Engineer: The target is a DUF3630 domain-containing protein from Pseudoalteromonas phenolica: MTQITFNTEFKFLQIAPDFFPEADEFSFWGQIFLNHNTISILETSEGADRHQIRFCWQGQNFNLNFEHYSDSLWISSEGIEAELLLEPLQLFLLSTFS

The starting binder is a nanobody: QVKLEESGGGSVQAGGSLRLSCAASGHIFSNYIMGWFRQVPGKEREGVARILVGGGITWYADSVRDRFTISQDNAKNTVYLQMNSLKLEDTAIYYCTLGNLGGRYTSYTPDVWGQGTQVTVSS

Predicted structure:
């Protein structure tokens, strides 16, 4: 079961899936993870070490990030208004796991 | 349980096209992944393409990207693999697969496998 933890000090959502995607499968996994009626995927970006999916929820923009070397998955917010929505977003995402 | 029925395999010359079909029957719930694996004798099975049925999200192995297209029939539990610009190295047994959408993707261990259909590409 995927765990989502709100880091209150640095203001991001840490994501710990049961199984981390490989670098070439992150986009497939991330789009399925974000596949909800109220989330709009805006763009994807692939670098050597970091992959991102930019998305919109409740009128604010966020990034789902993956770094292959550290097996790190997290959601960061774009700006202070989005930051205030991180905890609501955590609760929303957890409520859709079933 | 769930049963997968494949069709469309056969022989074709390099540069040609084939279309594989896979119909799923039985008790299938929403949010499942269908896809194709292939196996060359003596080698490990490898993923070829996947689709989130109903959601339209797709994945392709790098070796087939831009040549193969996976698609679905919305009214039926059927997926298709359109294989264009076929190469000798595409010769393999192609297996249709079905897996559950959970907290993780199921590409490593699909729950259901078809019987396989031979695709042979000749020069």
């Amino acid at each position: 079961m995927t765990q989502i933890t709100f880091n209150t000090e640095f203001k991001f959502l840490q994501i710990a899936p049961d199984f981390f995607p490989e670098a070439d499968e992150f986009s497939f996994w991330g789009q399925i993870f974000l596949n909800h009626n109220t989330i709009s995927i805006l763009e994807t970006s692939e670098g050597a070490d970091r992959h991102q999916i930019r998305f919109c929820w409740q009128g604010q923009n966020f990034n789902l990030n993956f770094e292959h070397y550290s097996d790190s998955l997290w959601i960061s917010s774009e700006g202070i208004e989005a930051e205030l929505l991180l905890e609501p977003l955590q609760l929303f995402l957890l409520s859709t796991f079933s | 349980q769930v049963k997968l029925e494949e069709s469309g395999g056969g022989s074709v010359q390099a540069g040609g096209s084939l279309r594989l079909s896979c119909a799923a029957s039985g008790h299938i719930f929403s949010n499942y992944i269908m896809g194709w694996f292939r196996q060359v004798p003596g080698k490990e099975r490898e993923g070829v393409a996947r689709i989130l049925v109903g959601g339209g999200i797709t994945w392709y192995a790098d070796s087939v990207r831009d040549r193969f297209t996976i698609s679905q029939d919305n009214a039926k539990n059927t997926v298709y693999l359109q294989m264009n610009s076929l190469k000798l190295e595409d010769t393999a047994i192609y297996y249709c697969t079905l897996g559950n959408l959970g907290g993780r993707y199921t590409s490593y261990t699909p729950d259901v496998w078809g019987q396989g259909t031979q695709v042979t590409v000749s020069s």

What does the site look like?

Analyst: Its helical part offers hydrophobic Phe28, Trp29, Ile32 and Phe33 beside acidic Asp24 and Glu25, with loops nearby. The binder's Ile33 in CDR1 and Arg50, Ile57 and Trp59 in CDR2 gather around target Phe28, while CDR3 reaches target Phe19, Trp29 and Ile32. Numbering is sequential along each chain, without an antibody scheme. All structures and binding outcomes here are computed rather than measured.

Engineer: In the first round, would the binder mutations Arg104Gly and Tyr108Phe help or hurt the interaction?

Analyst: They are predicted to help, and this variant becomes the reference, the best design so far on which new mutations are made. In CDR3, Arg104 rests against target Phe19, whereas Gly104 hydrogen-bonds through its backbone to target Thr2. Tyr108 has no stable contact, but Phe108 meets target Phe28, Trp29 and Ile32. The pose shifts, bringing binder Leu52 onto target Ile32 and binder Tyr105 onto target Phe33 and Phe97. A flexible backbone and a less polar ring may both contribute.

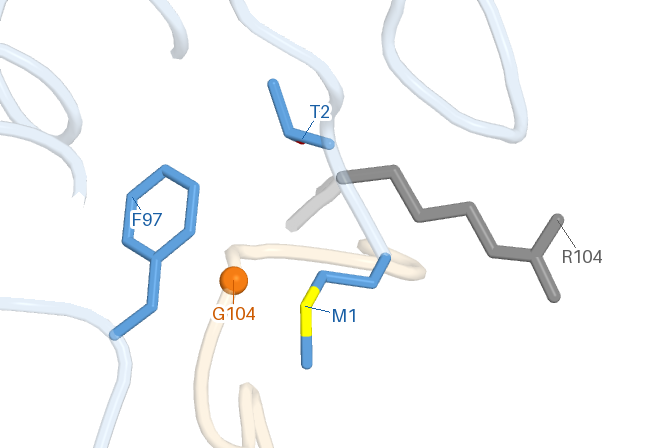
Arg104Gly near target Met1, Thr2 and Phe97, with the old binder overlaid on the new pose, the old side chain gray, the new residue orange and target residues blue. These views use one predicted model apiece and draw its polar contacts as dashes; the text follows the consensus of the predictions, so the two can differ.

Engineer: Is Arg50His with Thr106Tyr likely to strengthen binding?

Analyst: No, the pair is predicted to weaken it. His50 keeps the arginine's contact with target Phe28 but loses its salt bridge to Glu25. In CDR3, position 106 leaves target Met1 and Asp18 for Phe28, and binder Gly104 loses a hydrogen bond. Shorter, mostly neutral histidine plausibly suits the acidic partner less well, though either mutation could be responsible.

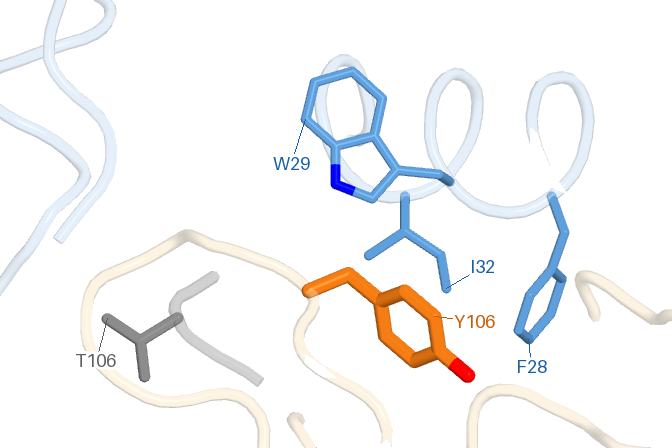
Thr106Tyr with target Phe28, Trp29 and Ile32, the old binder overlaid on the new pose.

Engineer: Is binding lost with Leu101Ser?

Analyst: No, predicted binding is about the same, and the reference keeps leucine. This CDR3 residue only grazes target Ile32, and serine makes no lasting contact, so there may be little to lose. Elsewhere, binder Phe108 gains target Glu25, while binder Tyr105 and Thr106 give up some packing.

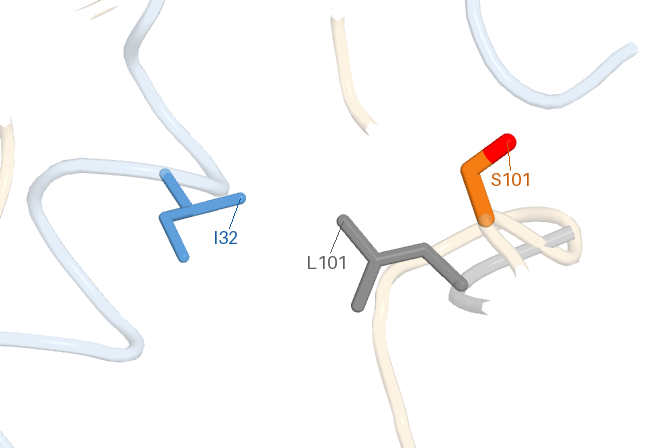
Leu101Ser beside target Ile32.

Engineer: Does the variant with Thr58Met and Gly104Thr lose or gain affinity relative to the reference?

Analyst: It loses predicted affinity. Position 58 in CDR2 only brushes target Phe28 either way. Thr104 adds packing against target Met1 and keeps a hydrogen bond to Thr2, but glycine's backbone-to-backbone bond is gone. A branched residue may hinder that pairing, although its effect is not isolated.

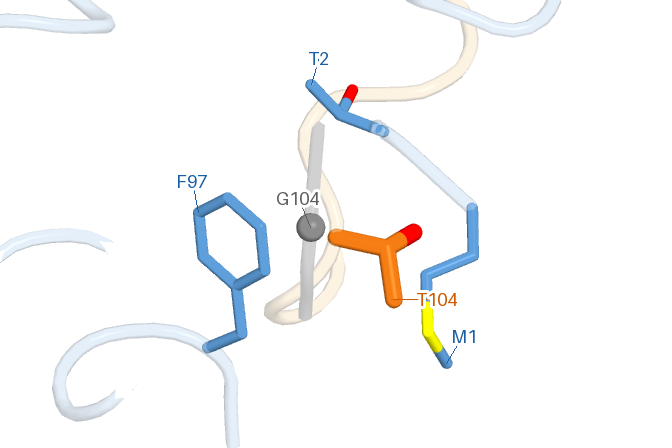
Gly104Thr with target Met1, Thr2 and Phe97.

Engineer: Should I prioritize Thr106Ile when choosing which binders to make?

Analyst: Yes, predicted binding rises, and this becomes the reference. Threonine lies against target Met1 and Asp18, whereas isoleucine settles against Trp29, Ile32 and Phe33. Binder Tyr105 leaves target Ile32, Phe33 and Phe97 for Asp18. A wholly nonpolar side chain probably suits this helical patch because it covers hydrophobic surface without burying a hydroxyl.

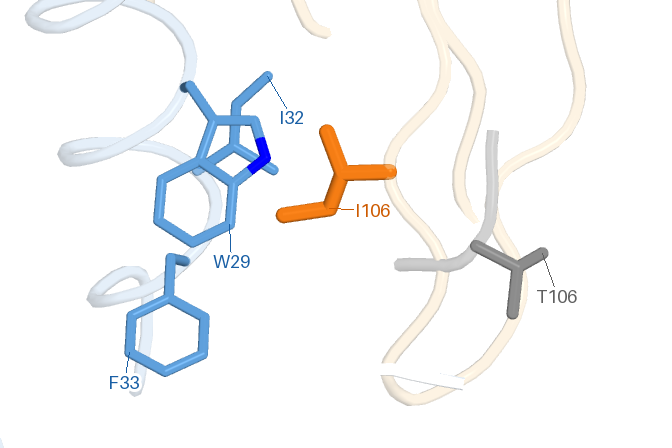
Thr106Ile with target Trp29, Ile32 and Phe33, the old binder overlaid on the new pose.

Engineer: Would Leu52Ser with Thr58Val help or hurt?

Analyst: They are predicted to hurt considerably. Both CDR2 positions keep their partners: 52 still touches target Ile32, and 58 still skims Phe28. Binder Leu101 even gains contact with target Ile32, so the contacts do not explain the drop. Small, polar serine may cover that surface less well than leucine.

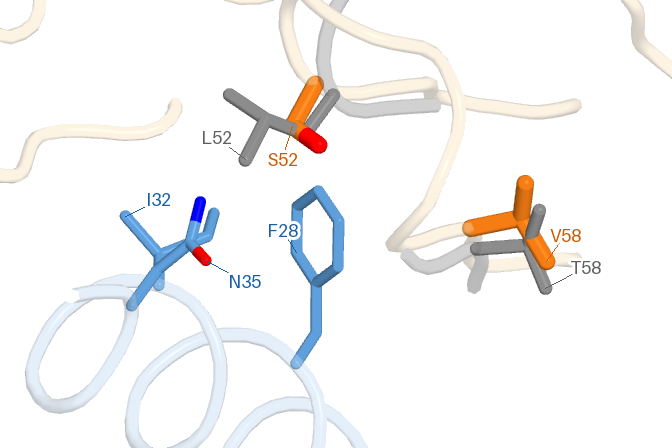
Leu52Ser and Thr58Val near target Phe28, Ile32 and Asn35.

Engineer: Is Leu52Ala with Ile106Ser likely to strengthen binding?

Analyst: No, the prediction is much weaker binding. Ala52 still reaches target Ile32, but Ser106 abandons target Trp29, Ile32 and Phe33 for a faint touch on Phe19. Binder Gly104 also loses its backbone pairing with target Thr2. Both mutations remove hydrophobic bulk, which is a likely cause.

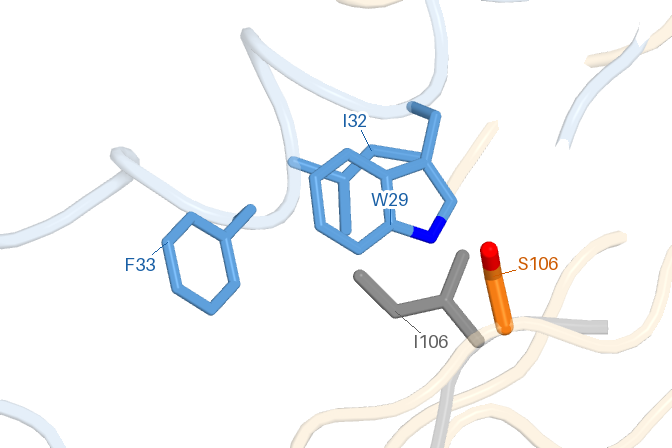
Ile106Ser with target Trp29, Ile32 and Phe33.

Engineer: Is binding lost with Phe108Tyr?

Analyst: Yes, modelled binding declines sharply. Phenylalanine contacts target Glu25, Phe28 and Trp29, and tyrosine loses Phe28. This round isolates a single hydroxyl, which may be costly to bury or may push the ring out of position.

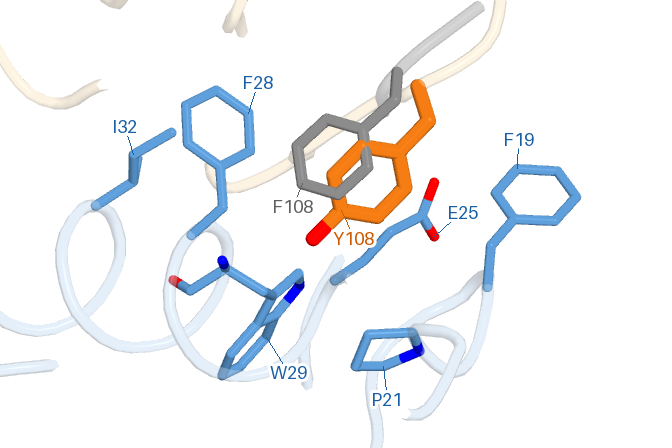
Phe108Tyr among target Glu25, Phe28, Trp29 and their neighbours.

Engineer: Does combining Leu52Ser and Ile106Val lose or gain affinity against the reference?

Analyst: It loses a great deal of predicted affinity. Ser52 retains target Ile32, while Val106 keeps Trp29 on the target but no longer reaches Ile32 or Phe33. Valine may be too short to span the patch. However, Leu52Ser also appears in an earlier large loss, so valine cannot take all the blame.

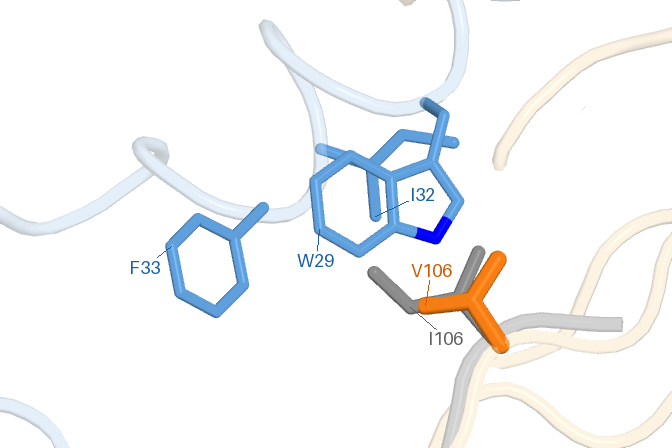
Ile106Val with target Trp29, Ile32 and Phe33.

Engineer: Should I prioritize Ile106Leu with Phe108Tyr?

Analyst: No, predicted binding falls. Leu106 keeps target Trp29 and Phe33 but trades Ile32 for Pro17, and Tyr108 holds only target Trp29, losing Glu25 and Phe28. The fall is smaller than with Phe108Tyr alone, suggesting that leucine partly accommodates the tyrosine. That does not show how leucine would fare beside Phe108.

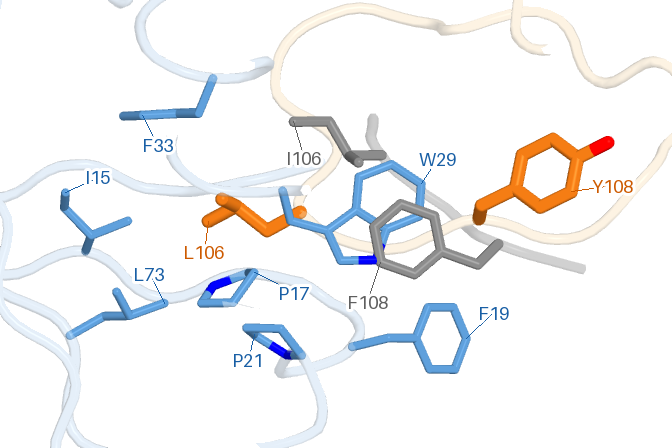
Ile106Leu and Phe108Tyr with target residues including Pro17, Phe19, Trp29 and Phe33.

Engineer: Would Trp59Lys help or hurt?

Analyst: It is predicted to hurt badly. Lysine preserves this CDR2 position's hydrogen bond to the backbone of target Asp24 and its contact with Phe28, but loses the packing against Glu25. Binder Gly104 loses its backbone pairing, and binder Phe108 comes off target Phe28. Even beside acidic residues, a positive charge apparently cannot replace the broad ring.

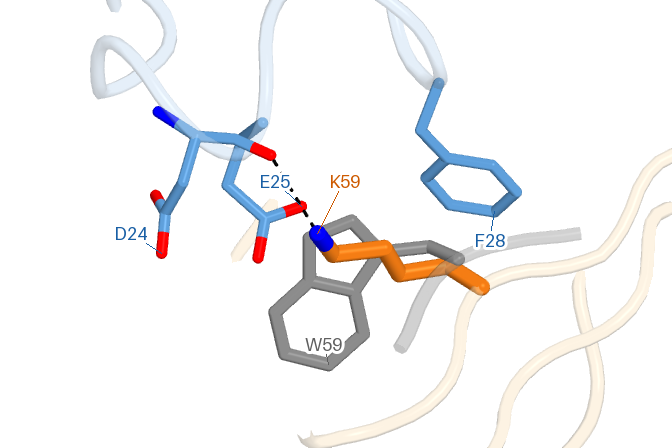
Trp59Lys with target Asp24, Glu25 and Phe28.

Engineer: Is Ile33Phe with Gly104Thr likely to strengthen binding?

Analyst: No, it is expected to weaken it greatly. In the reference, binder Ile33 touches target Phe28 and Ile32, and Gly104 bonds to target Thr2. The variant cannot be placed reliably on the target, so its contacts are unknown. Crowding by the ring and a restricted CDR3 backbone are only possibilities.

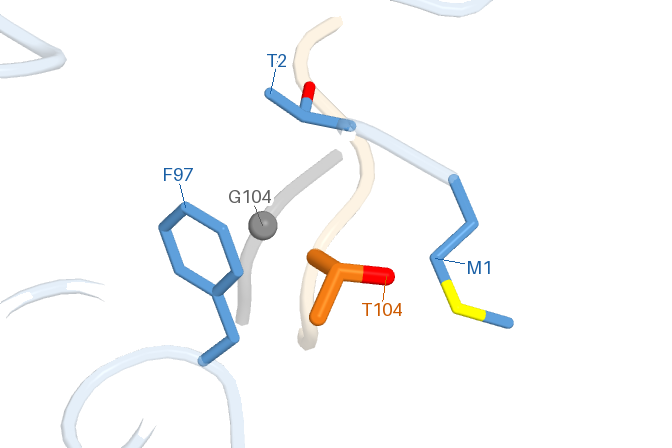
Gly104Thr near target Met1, Thr2 and Phe97.

Engineer: Is binding lost with Gly103Asp and Phe108Tyr?

Analyst: Yes, computed binding drops steeply. Gly103 in CDR3 lightly touches target Met1, Thr96 and Phe97, whereas aspartate hydrogen-bonds to the backbone of target Ser98. Tyr108 again retains only target Trp29, binder Gly104 loses its backbone pairing, and binder Ile106 loses target Ile32. Phe108Tyr is very costly alone, so aspartate's own effect is unclear.

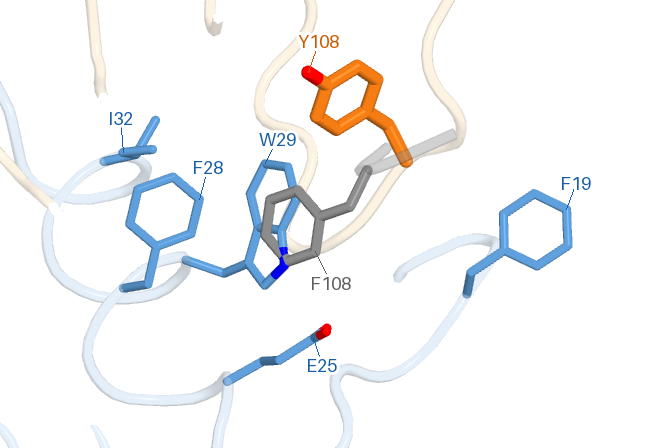
Phe108Tyr with target Phe19, Glu25, Phe28, Trp29 and Ile32.

Engineer: Does the variant with Arg50Pro and Ile51Gly lose or gain affinity?

Analyst: It loses heavily in predicted affinity. In the reference, Arg50 pairs with target Glu25 and lies against Phe28, which binder Ile51 scarcely reaches. No trustworthy arrangement emerges for the variant. Proline cannot form the salt bridge, and adjacent proline and glycine could disturb the strand leading into the CDR2 loop.

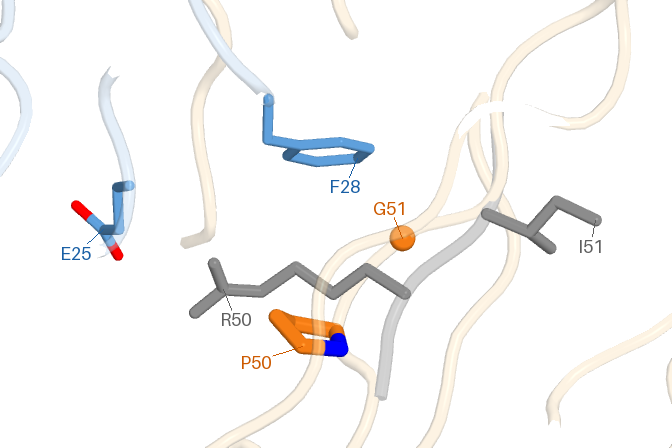
Arg50Pro and Ile51Gly overlaid on the earlier design's pose, with target Glu25 and Phe28.

Engineer: Should I prioritize Gly102Ser with Gly103Ile?

Analyst: Yes, predicted binding rises, and both CDR3 mutations enter the reference. Position 102 has no steady partner before or after. Ile103 replaces glycine's glancing contacts with packing against target Ile32, His36 and Phe97, while binder Ile33 and Leu52 release target Ile32. The added hydrophobic coverage is a plausible explanation, though serine could contribute by shaping the loop.

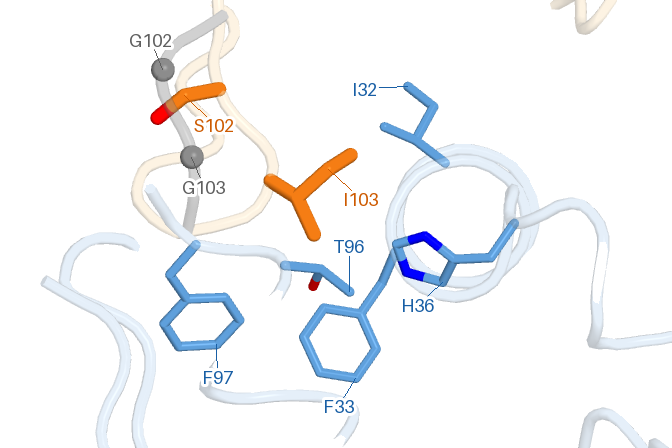
Gly103Ile and Gly102Ser with target Ile32, Phe33, His36, Thr96 and Phe97.

Engineer: Would Ile33Tyr help or hurt?

Analyst: It hurts substantially in the prediction. This CDR1 isoleucine sits against target Phe28, whereas tyrosine finds no stable contact. Binder Ile57 also loses target Ile32 and Asn35. A large ring probably fits poorly here, which is consistent with the round containing Ile33Phe.

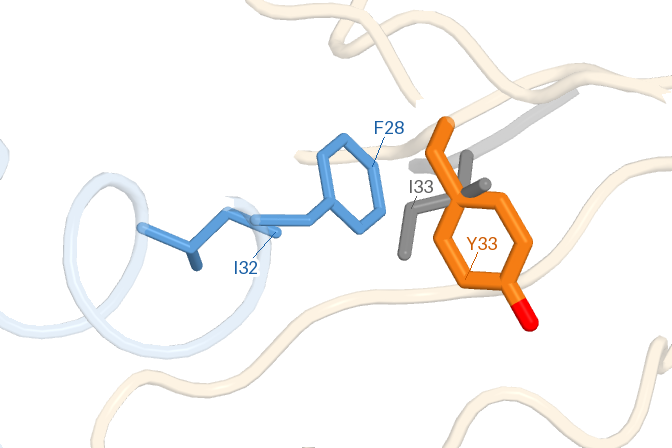
Ile33Tyr beside target Phe28 and Ile32.

Engineer: Is Phe108Ile likely to strengthen binding?

Analyst: No, modelled binding is far weaker. Isoleucine touches the same target residues, Glu25, Phe28 and Trp29. However, binder Ile103 and Ile106 both lose target Ile32, even as binder Ile33 regains it and Ile106 adds a backbone hydrogen bond to target Trp29. Together with the tyrosine result, this suggests that a flat, nonpolar ring supports the surrounding CDR3 packing.

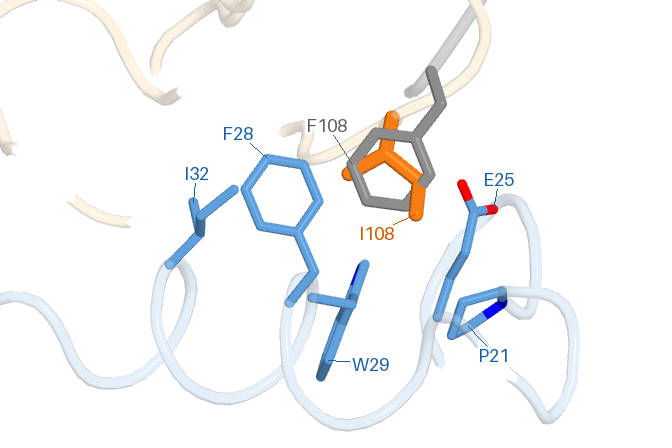
Phe108Ile with target Pro21, Glu25, Phe28, Trp29 and Ile32.

Engineer: Is binding lost with Trp59Asn?

Analyst: Yes, predicted binding declines. Like lysine, asparagine keeps the bond to the backbone of target Asp24 and the contact with Phe28, but loses Glu25. Binder Phe108 gains target Ile32, and binder Asp62 no longer sits close to the like charge of target Asp24, yet these changes do not compensate. Tryptophan's broad surface seems to matter beyond its hydrogen bond.

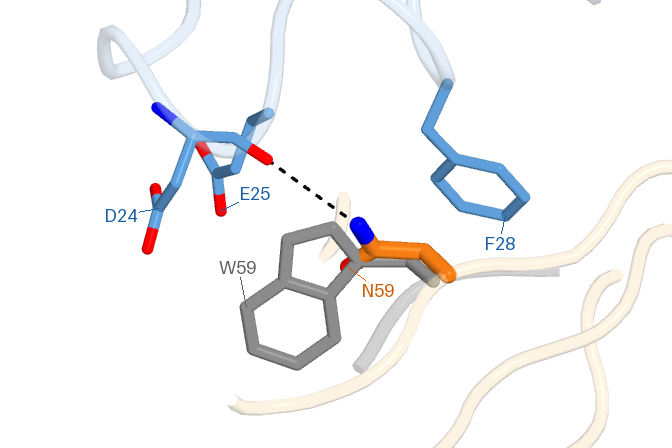
Trp59Asn with target Asp24, Glu25 and Phe28.

Engineer: Which design comes out best overall?

Analyst: The one carrying Gly102Ser, Gly103Ile, Arg104Gly, Thr106Ile and Tyr108Phe. Its predicted binding is far better than the starting nanobody's, and its interface is modelled with confidence. Its sequence is: QVKLEESGGGSVQAGGSLRLSCAASGHIFSNYIMGWFRQVPGKEREGVARILVGGGITWYADSVRDRFTISQDNAKNTVYLQMNSLKLEDTAIYYCTLGNLSIGYISFTPDVWGQGTQVTVSS

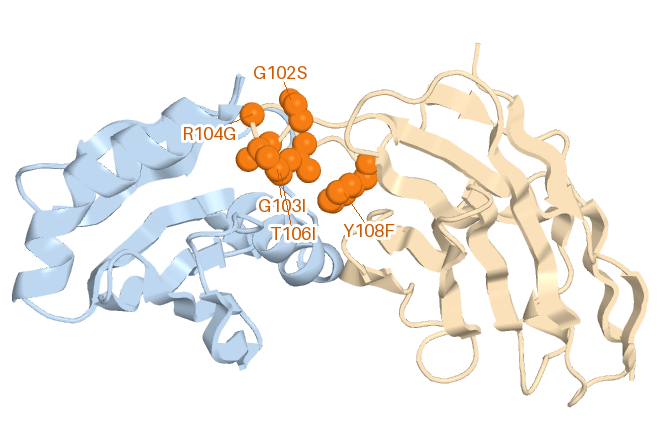
The whole final complex, with the target pale blue, the binder pale orange and side chains that differ from the start as orange spheres.

Engineer: What does this target want from a binder?

Analyst: The predictions favor closely fitted hydrophobic coverage of the target's Phe28, Trp29, Ile32 and Phe33. In the binder's CDR3, that means phenylalanine at 108, isoleucine at 106 and probably isoleucine at 103, which extends to target His36 and Phe97. Glycine at 104 appears to suit backbone pairing with target Thr2. Around target Phe28, they favor keeping binder Ile33 compact, Trp59 broad and Arg50 charged for its salt bridge to target Glu25. Binder Ile57 also packs there but is never varied, while position 101 tolerates serine.

They disfavor tyrosine or isoleucine at binder position 108, tyrosine at 33, and lysine or asparagine at 59. With less certainty, because those mutations come in pairs, they also argue against shrinking 52 or 106, putting phenylalanine at 33 or threonine at 104, and replacing Arg50.